# Refining a minibinder against a Lactococcus petauri endonuclease

The starting design was an 83-residue minibinder set against an endonuclease from Lactococcus petauri, possibly a single domain of that enzyme.

Target sequence: MTQETWKKLDYYTSEKINCKIVGHFEVSNFGGCRYKNNNGVYRYIKPQVTSSEPRPRIDFLRSGVSWGDGKRHYVFLKRLVALAFIDNPDGLRNVGQYDKEPGNVNVDNLYWKN

Starting design: QTKREKFIEVLRKNADWEEDHYGNYAALFNNITDAERKAIEAEISRILGVPVKLIRLPEPEPLDPNTRDYFLSINLDKALAQQ

Backbone model:
């Protein structure tokens, strides 16, 4: 049984965003997001979800994270997980999902793709 | 240039985009003006031959009153199959 593990993520990088994440932000292998303050207390961040017919559920993160450029950024939750846990030596642009379950952002379901 | 290639070029120019888990394209258009939103909708609609609207995302605290964040999710094969 896979145990939830957490990694600090310092940067969000994509085609349009190359931005430092300010403070101690962590992402889990299950898609959890949390911020640790200077007192060591964790604040868990709930992703925003949009779902409407005909498109499938998409999970975003925006609020609760401080960005180094002082701007707002909506970012894909699956990309946060992939950036934290999966090496991308070939610089592939997209994050694919092995199964088609909406909202399954577990790292075991993710891979880098063109 | 194919319609798929034209569509992807619009996304590369204007959005942070990915293919989602059903082969749909998902795009985040951060910090665009109302004029830009309209122009992007018109260009994508013309390429695909169907009306396309970007979905406005919630902005709990706007940093720039003239821009908004928008989202598009579209199944490209289904949109093109309407021809």
């Amino acid at each position: 049984m896979t145990q939830e593990t957490w990694k600090k993520l310092d940067y969000y990088t994509s085609e349009k965003i190359n931005c430092k994440i300010v403070g101690h932000f962590e992402v889990s292998n299950f898609g959890g997001c949390r911020y640790k303050n200077n007192n060591g207390v964790y604040r868990y961040i709930k992703p925003q979800v949009t779902s409407s017919e005909p498109r499938p559920r998409i999970d975003f993160l925006r609020s609760g994270v401080s960005w180094g450029d002082g701007k707002r950024h909506y970012v894909f939750l699956k990309r946060l997980v992939a950036l934290a846990f999966i090496d991308n030596p070939d610089g592939l642009r997209n994050v694919g999902q092995y199964d088609k379950e909406p909202g399954n952002v577990n790292v075991d379901n993710l891979y880098w793709k063109n | 240039q194919t319609k798929r290639e034209k569509f992807i070029e619009v996304l590369r120019k204007n959005a942070d985009w990915e293919e989602d888990h059903y082969g749909n394209y998902a795009a985040l258009f951060n910090n665009i003006t109302d004029a830009e939103r309209k122009a992007i909708e018109a260009e994508i609609s013309r390429i695909l031959g169907v009306p396309v609207k970007l979905i406005r995302l919630p902005e709990p605290e706007p940093l720039d009153p003239n821009t908004r964040d928008y989202f598009l999710s579209i199944n490209l094969d289904k949109a093109l199959a309407q021809q």

Every structure and effect described here was computed, by predicting the complex and assessing its interface, and none was measured.

The binder's first strand lay along target residues 14–17 and reached the target's Lys78, Arg79 and Val95. Its second strand covered the target's Tyr74 and Phe76, while a long loop and the third strand approached the target's Arg55 and Arg72. Each trial changed binder residues in the incumbent, the best design up to that point.

## Trial 1

Asp16→Tyr + Glu19→Asp + Pro60→Asp altered the first strand and the long loop. Asp16 had hydrogen-bonded to target Ser14 and packed against target Lys16 and Ile17. Glu19 had only grazed the target, and Pro60 had rested on target Arg62.

The modelled interface deteriorated sharply, and the incumbent stayed. No reliable pose emerged. A bulky ring may have been a poor substitute for the small, polar Asp16, but any of the changes could have been responsible.

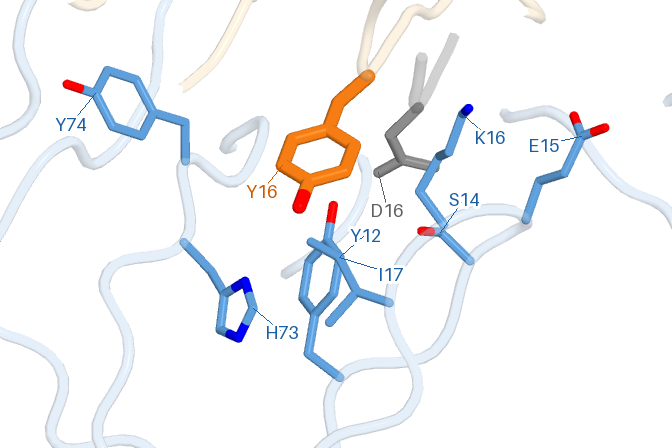
Asp16→Tyr near target Ser14, Lys16 and Ile17, with the old side chain gray, the new one orange and target residues blue. Here and below, any dashes link polar atoms that lie close in one sampled model; only those that persist from model to model count as bonds in the text.

## Trial 2

Next came Leu28→Phe + Ile55→Arg + Arg68→Tyr. Leu28, on the second strand, had packed against target Tyr74, Val75 and Phe76. Ile55, in a loop, had leaned on target Arg55, and Arg68 had no consistent partner.

Computed binding was essentially unchanged, so nothing was kept. Phe28 met target Phe60, Tyr74 and Phe76, but the binder's new Arg55 only brushed target Thr50 and Ser52, and Tyr68 found no partner. A gain in aromatic packing may have offset the lost isoleucine contact.

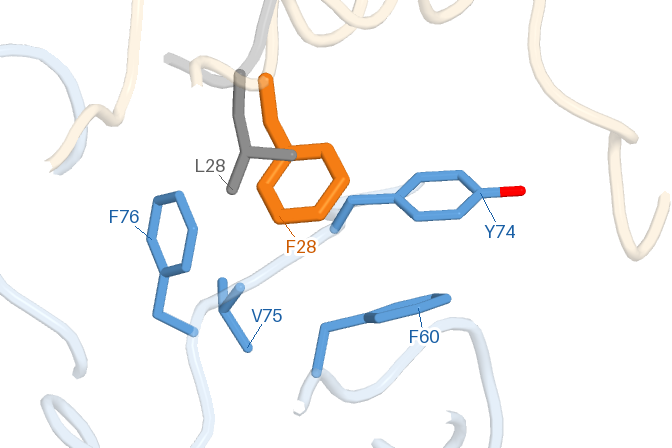
Leu28→Phe beside target Phe60, Tyr74, Val75 and Phe76.

## Trial 3

This trial combined Glu18→Val + Glu59→Ala + Leu63→His. Glu18, on the first strand, had formed a salt bridge with target Arg79, hydrogen-bonded to the target's Val95 backbone and packed on its Phe76 and Lys78. The loop residues Glu59 and Leu63 had touched target Arg72, the former through a salt bridge.

The variant was expected to be a much weaker binder and was dropped. It had no dependable pose, plausibly because acidic partners had been removed from two target arginines at once.

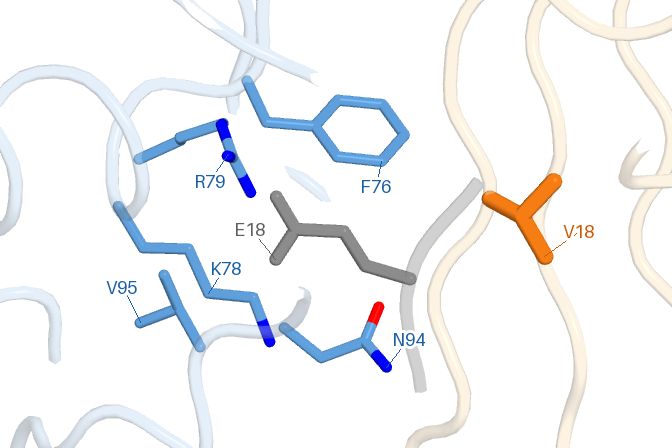
Glu18→Val among target Phe76, Lys78, Arg79 and Val95.

## Trial 4

Ala15→Ser + Asn31→Asp involved the rim of the interface. Ala15 had lightly touched target Lys16, and Asn31 had just reached target Arg72.

The modelled interface held about level, and the incumbent remained. Ser15 stayed marginal, while Asp31 made no lasting contact. The binder's Glu19 gained a backbone hydrogen bond to target Asn94, but its Glu59 and Asp69 lost their salt bridges to target Arg72. Placing an acid near an arginine had not been enough to pair them.

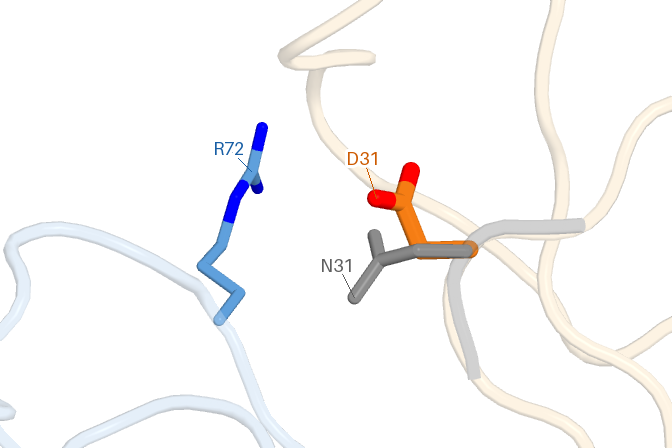
Asn31→Asp near target Arg72.

## Trial 5

Asp16→Trp + Glu18→Trp replaced two first-strand acids. Asp16 had bonded to target Ser14, and Glu18 to target Arg79 and the target's Val95 backbone.

Computed binding fell steeply, and the pair was discarded. The prediction gave no trustworthy pose. Tryptophan cannot accept hydrogen bonds as a carboxylate does, and two such large rings may also have crowded the strand away from the target.

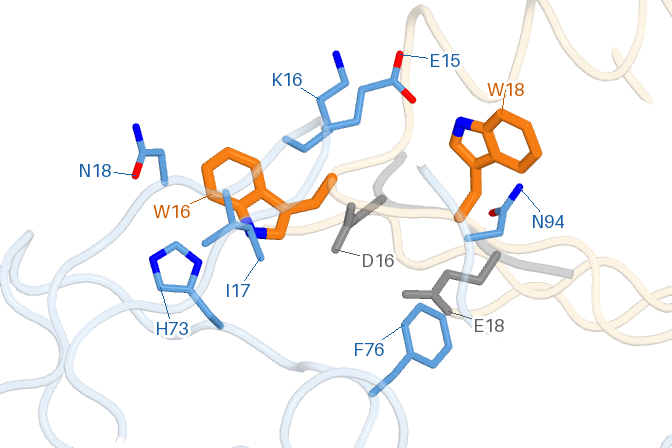
Asp16→Trp + Glu18→Trp, overlaid on the incumbent's pose, near target Lys16, Ile17, Phe76 and Asn94.

## Trial 6

The changes were His21→Trp + Leu28→Phe. His21, on the first strand, had packed on target Lys100, and Leu28 on target residues 74–76.

The modelled interface improved, and this variant became the incumbent. Trp21 still lay against target Lys100, while Phe28 joined target Phe60, Tyr74 and Phe76. The binder's Asp69 gained a hydrogen bond to target Tyr74, although bonds to the target's Tyr74 and Lys100 backbones disappeared. Larger rings probably covered these surfaces better. Phe28 had brought no net gain in trial 2, but its companions there differed, so the credit could not be divided.

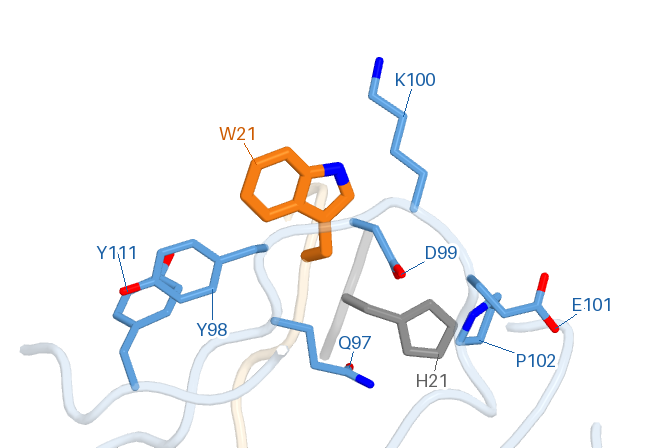
His21→Trp beside target Gln97, Lys100 and Pro102.

## Trial 7

Glu18→Asn + Trp21→Ile followed. In the incumbent's model, Glu18 had packed on target Phe76 and Trp21 on target Lys100.

Computed binding hardly moved, and neither change was adopted. Asn18 kept the Phe76 contact and hydrogen-bonded to the target's Val95 backbone, whereas Ile21 only skimmed target Gln97. The binder's Asp16 gained a bond to target Tyr12. Position 18 could apparently do without a charge here, perhaps because an amide still offered hydrogen bonding.

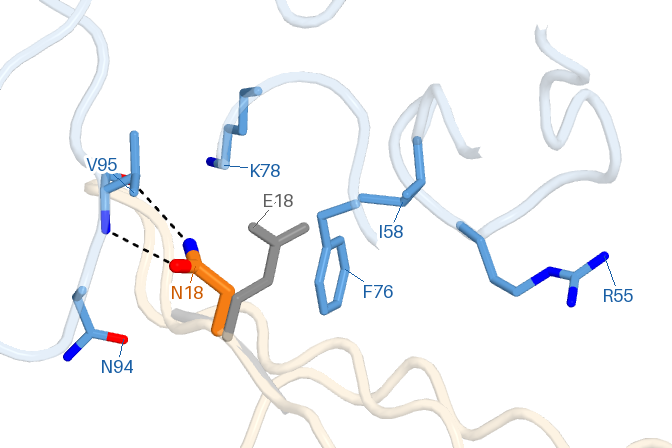
Glu18→Asn near target Phe76, Lys78, Asn94 and Val95.

## Trial 8

Ala26→Gly + Pro51→Glu + Glu59→Asp were tested together. Ala26, on the second strand, had packed on target Ile58 and Phe76. Pro51 had no regular contact, and Glu59 had rested against target Arg72 without a salt bridge in this incumbent.

Computed binding went up, and all three changes were carried forward. Asp59 formed a salt bridge with target Arg72, Gly26 retained only faint contacts, and Glu51 stayed clear of the target. The shorter acid may have placed its charge better, although it was never tested alone.

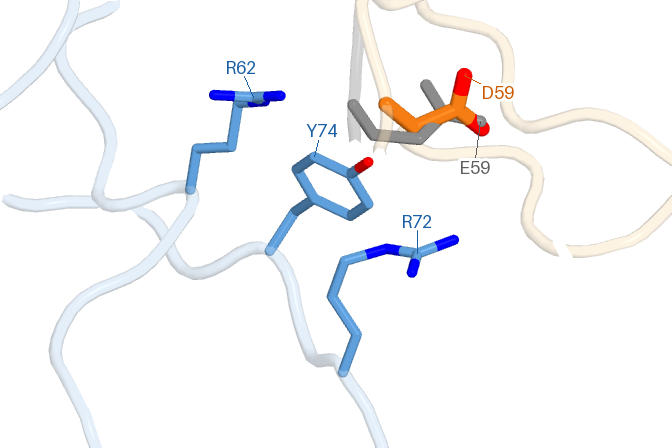
Glu59→Asp near target Arg62, Arg72 and Tyr74.

## Trial 9

This trial made Glu18→Met + Tyr22→Arg. Glu18 had by now formed salt bridges with target Arg79 and Arg93, as well as its bond to the target's Val95 backbone. The loop residue Tyr22 had scarcely touched target Lys100.

The modelled interface deteriorated badly, leaving the incumbent in place. Met18 packed widely, including on target Phe76, Lys78 and Val95, but made none of the polar bonds. Arg22 merely grazed target Pro102. Packing probably could not replace polar pairing, and the added positive charge may have been unwelcome on this basic surface.

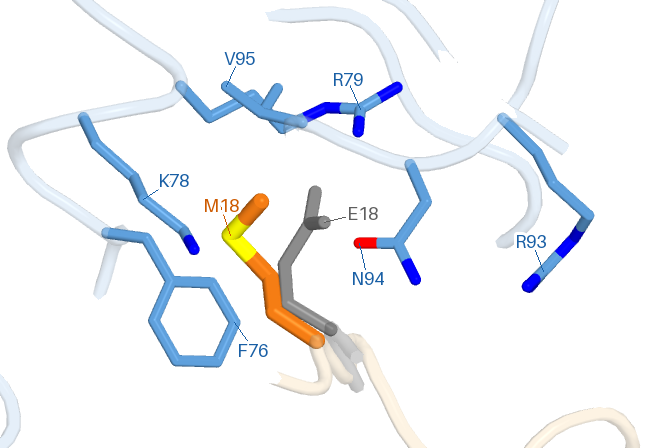
Glu18→Met among target Phe76, Lys78, Arg79, Arg93 and Val95.

## Trial 10

Asp16→Glu + Glu19→Met + Ala27→Gln spanned the first two strands. Asp16 had bonded to target Ser14. Glu19 had made backbone hydrogen bonds to target Lys78 and Asn94 and a salt bridge with target Lys113. Ala27 had brushed target Phe76.

A far weaker binder was predicted, and the changes were set aside. With no credible pose, the cause remained uncertain. Methionine could not have kept the salt bridge, and the longer acid at position 16 may have overshot its partner.

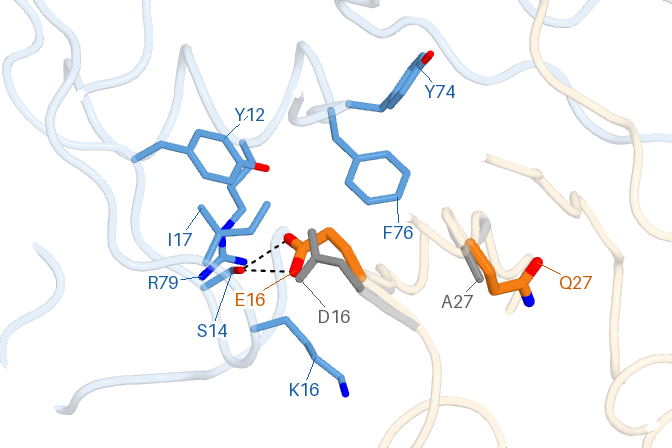
Asp16→Glu + Ala27→Gln near target Ser14, Lys16, Ile17 and Phe76.

## Trial 11

The next set was Asn14→Met + Glu19→Asp + Asn24→Gln. Asn14, in the first helix, had grazed target Lys16. Glu19 had paired with target Lys113, and Asn24 had packed on target Pro56.

Computed binding dropped heavily, so the incumbent stood. The complex could not be placed with confidence. As in trial 1, Asp19 preserved the charge but shortened the side chain, which hinted that reach mattered, although other changes accompanied it both times.

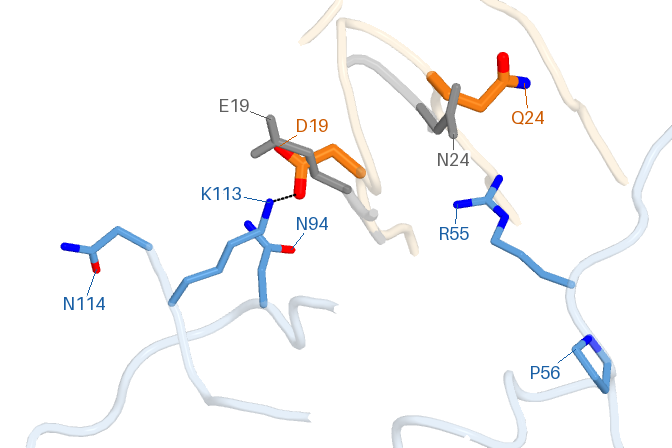
Glu19→Asp + Asn24→Gln near target Pro56, Asn94 and Lys113.

## Trial 12

Ala15→Leu + Ala27→Gln + Phe28→Met were introduced. The alanines had made glancing contacts with target Lys16 and Phe76, respectively. Phe28 had sat against target Phe60, Tyr74 and Phe76.

The modelled interface deteriorated greatly, and the variant was abandoned. No convincing pose was found. Flexible methionine may have fitted the aromatic patch less well than a flat ring, or the larger replacements for alanine may have lacked room.

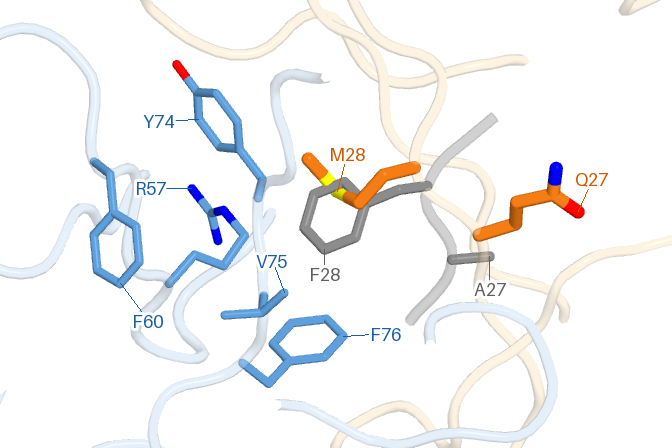
Phe28→Met + Ala27→Gln beside target Phe60, Tyr74 and Phe76.

## Trial 13

This trial brought in Arg12→Lys + Asn14→Asp + Glu61→Gln. Arg12, in the first helix, had formed a salt bridge with target Glu15 and a backbone hydrogen bond to target Lys16. Asn14 had lightly touched the same lysine, and Glu61 had no stable partner.

Computed binding rose markedly, making this the new incumbent. Lys12 kept the backbone bond but lost the salt bridge, Asp14 remained peripheral, and Gln61 made no steady contact. These contacts did not explain the gain. One possibility was that Asp14 suited the nearby positive charge without pairing directly.

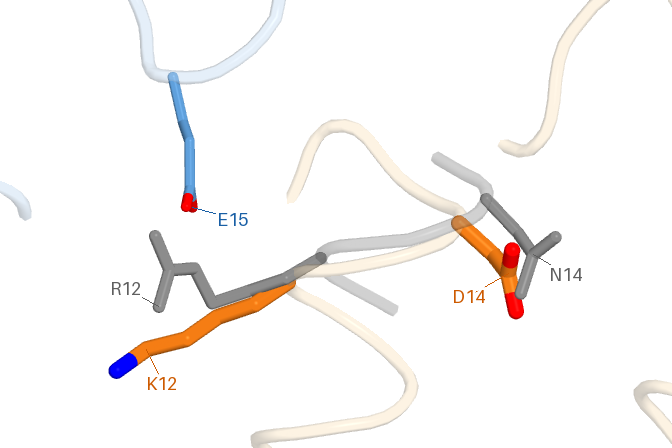
Arg12→Lys + Asn14→Asp near target Glu15.

## Trial 14

Phe28→Trp + Asp69→Met + Phe71→Gln altered the second and third strands. Phe28 had packed on target Ile58, Phe60, Tyr74 and Phe76. Asp69 had made a salt bridge with target Arg72 and a hydrogen bond to target Tyr74, and Phe71 had rested on target Thr50.

The result was expected to be a much weaker binder and was not retained. Trp28 reached target Arg57 but left target Ile58 and Phe60. Met69 packed without either polar bond, and Gln71 hydrogen-bonded to target Ser52. That new bond probably could not repay the lost charge pairing and the shifted ring.

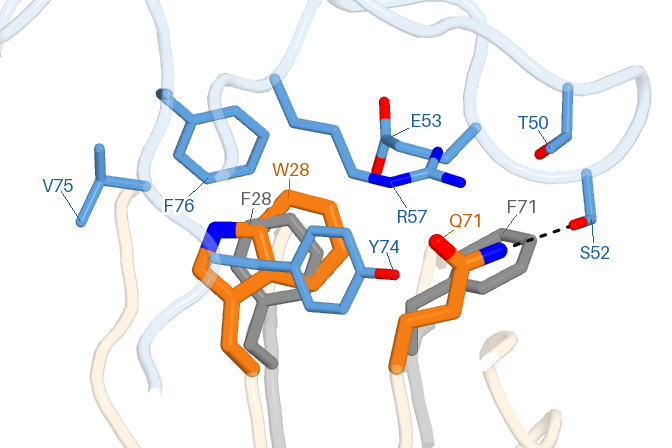
Phe28→Trp + Phe71→Gln near target Thr50, Ser52, Arg57, Tyr74 and Phe76.

## Trial 15

The changes were Lys12→Ile + Glu19→Gln + Asp20→Ser. Lys12 had bonded through its backbone to target Lys16. Glu19 and Asp20 had formed salt bridges with target Lys113 and Lys78, respectively, and Asp20 had paired backbone to backbone with target Gln97.

Computed binding went down substantially, and the incumbent was kept. Ile12 preserved the backbone bond. Gln19 hydrogen-bonded to target Lys113 and Ser20 to target Gln97, but both salt bridges and the backbone pairing with Gln97 were gone. Neutral hydrogen bonds appeared to be poor replacements at these positions.

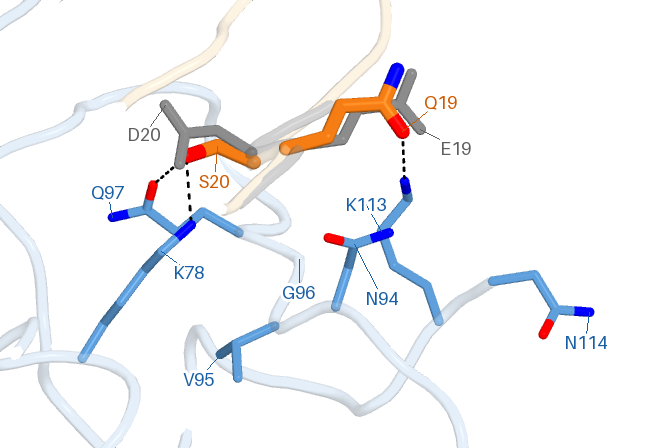
Asp20→Ser + Glu19→Gln near target Lys78, Asn94, Gln97 and Lys113.

## Trial 16

Asp16→Ala + Phe28→Ile + Ile55→Asp touched three regions. Asp16 had hydrogen-bonded to target Ser14 and the target's Lys16 backbone. Phe28 had covered the aromatic patch, and Ile55 had packed on target Arg55.

The modelled interface deteriorated severely, and the changes were rejected. No reliable pose remained. Alanine could not make the aspartate's hydrogen bonds, and branched isoleucine may have fitted the patch poorly, but neither effect was isolated.

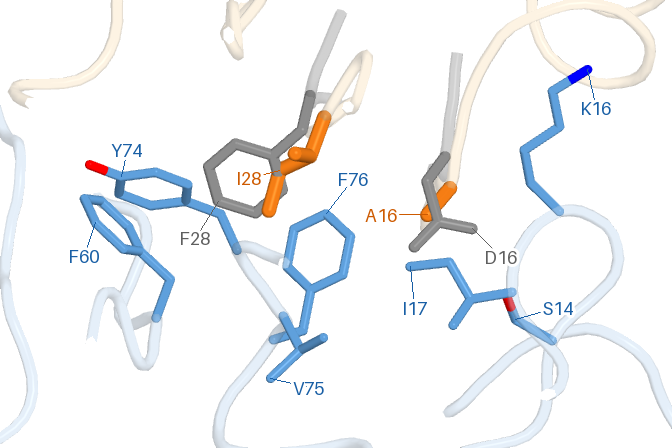
Phe28→Ile + Asp16→Ala near target Ser14, Lys16, Phe60, Tyr74 and Phe76.

## What the target wants from a binder

The best design came from trial 13 and carried Arg12→Lys + Asn14→Asp + His21→Trp + Ala26→Gly + Leu28→Phe + Pro51→Glu + Glu59→Asp + Glu61→Gln. Its interface was confidently modelled, and it was predicted to bind far better than the start.

Final design: QTKREKFIEVLKKDADWEEDWYGNYGAFFNNITDAERKAIEAEISRILGVEVKLIRLPDPQPLDPNTRDYFLSINLDKALAQQ

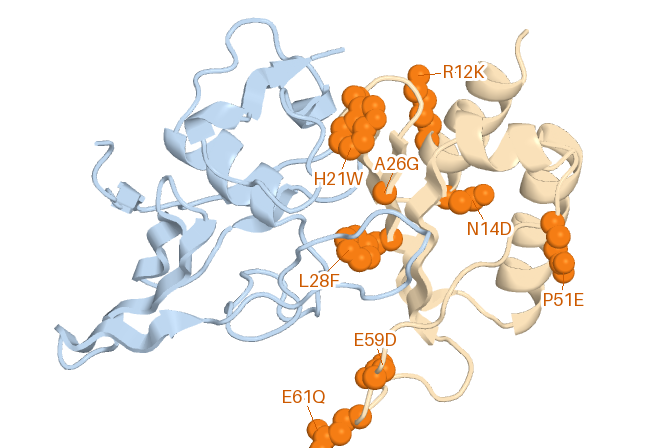
The final complex, with the target pale blue, the binder pale orange and side chains that differ from the start shown as orange spheres.

The predictions favored an acidic first strand, with the binder's Asp16 at target Ser14 and Lys16, Glu18 at target Arg79 and Val95, Glu19 at target Lys113, and Asp20 at target Lys78. Every variant that replaced Asp16, Glu19 or Asp20 fared much worse, though always with other changes present. Position 18 tolerated asparagine, whereas variants with hydrophobic residues there did badly.

They also favored phenylalanine at binder position 28, against target Ile58, Phe60, Tyr74 and Phe76. Leucine was workable there, while methionine, isoleucine and tryptophan appeared only in much poorer variants. The binder's Trp21 covered target Gln97, Lys100 and Pro102, though the evidence that it was needed was weaker. Aspartates at binder positions 59 and 69 complemented target Arg72.

On these predictions, a designer should keep well-placed acids around a snug aromatic contact, and avoid trading salt bridges for hydrophobic bulk or assuming that aspartate and glutamate are interchangeable.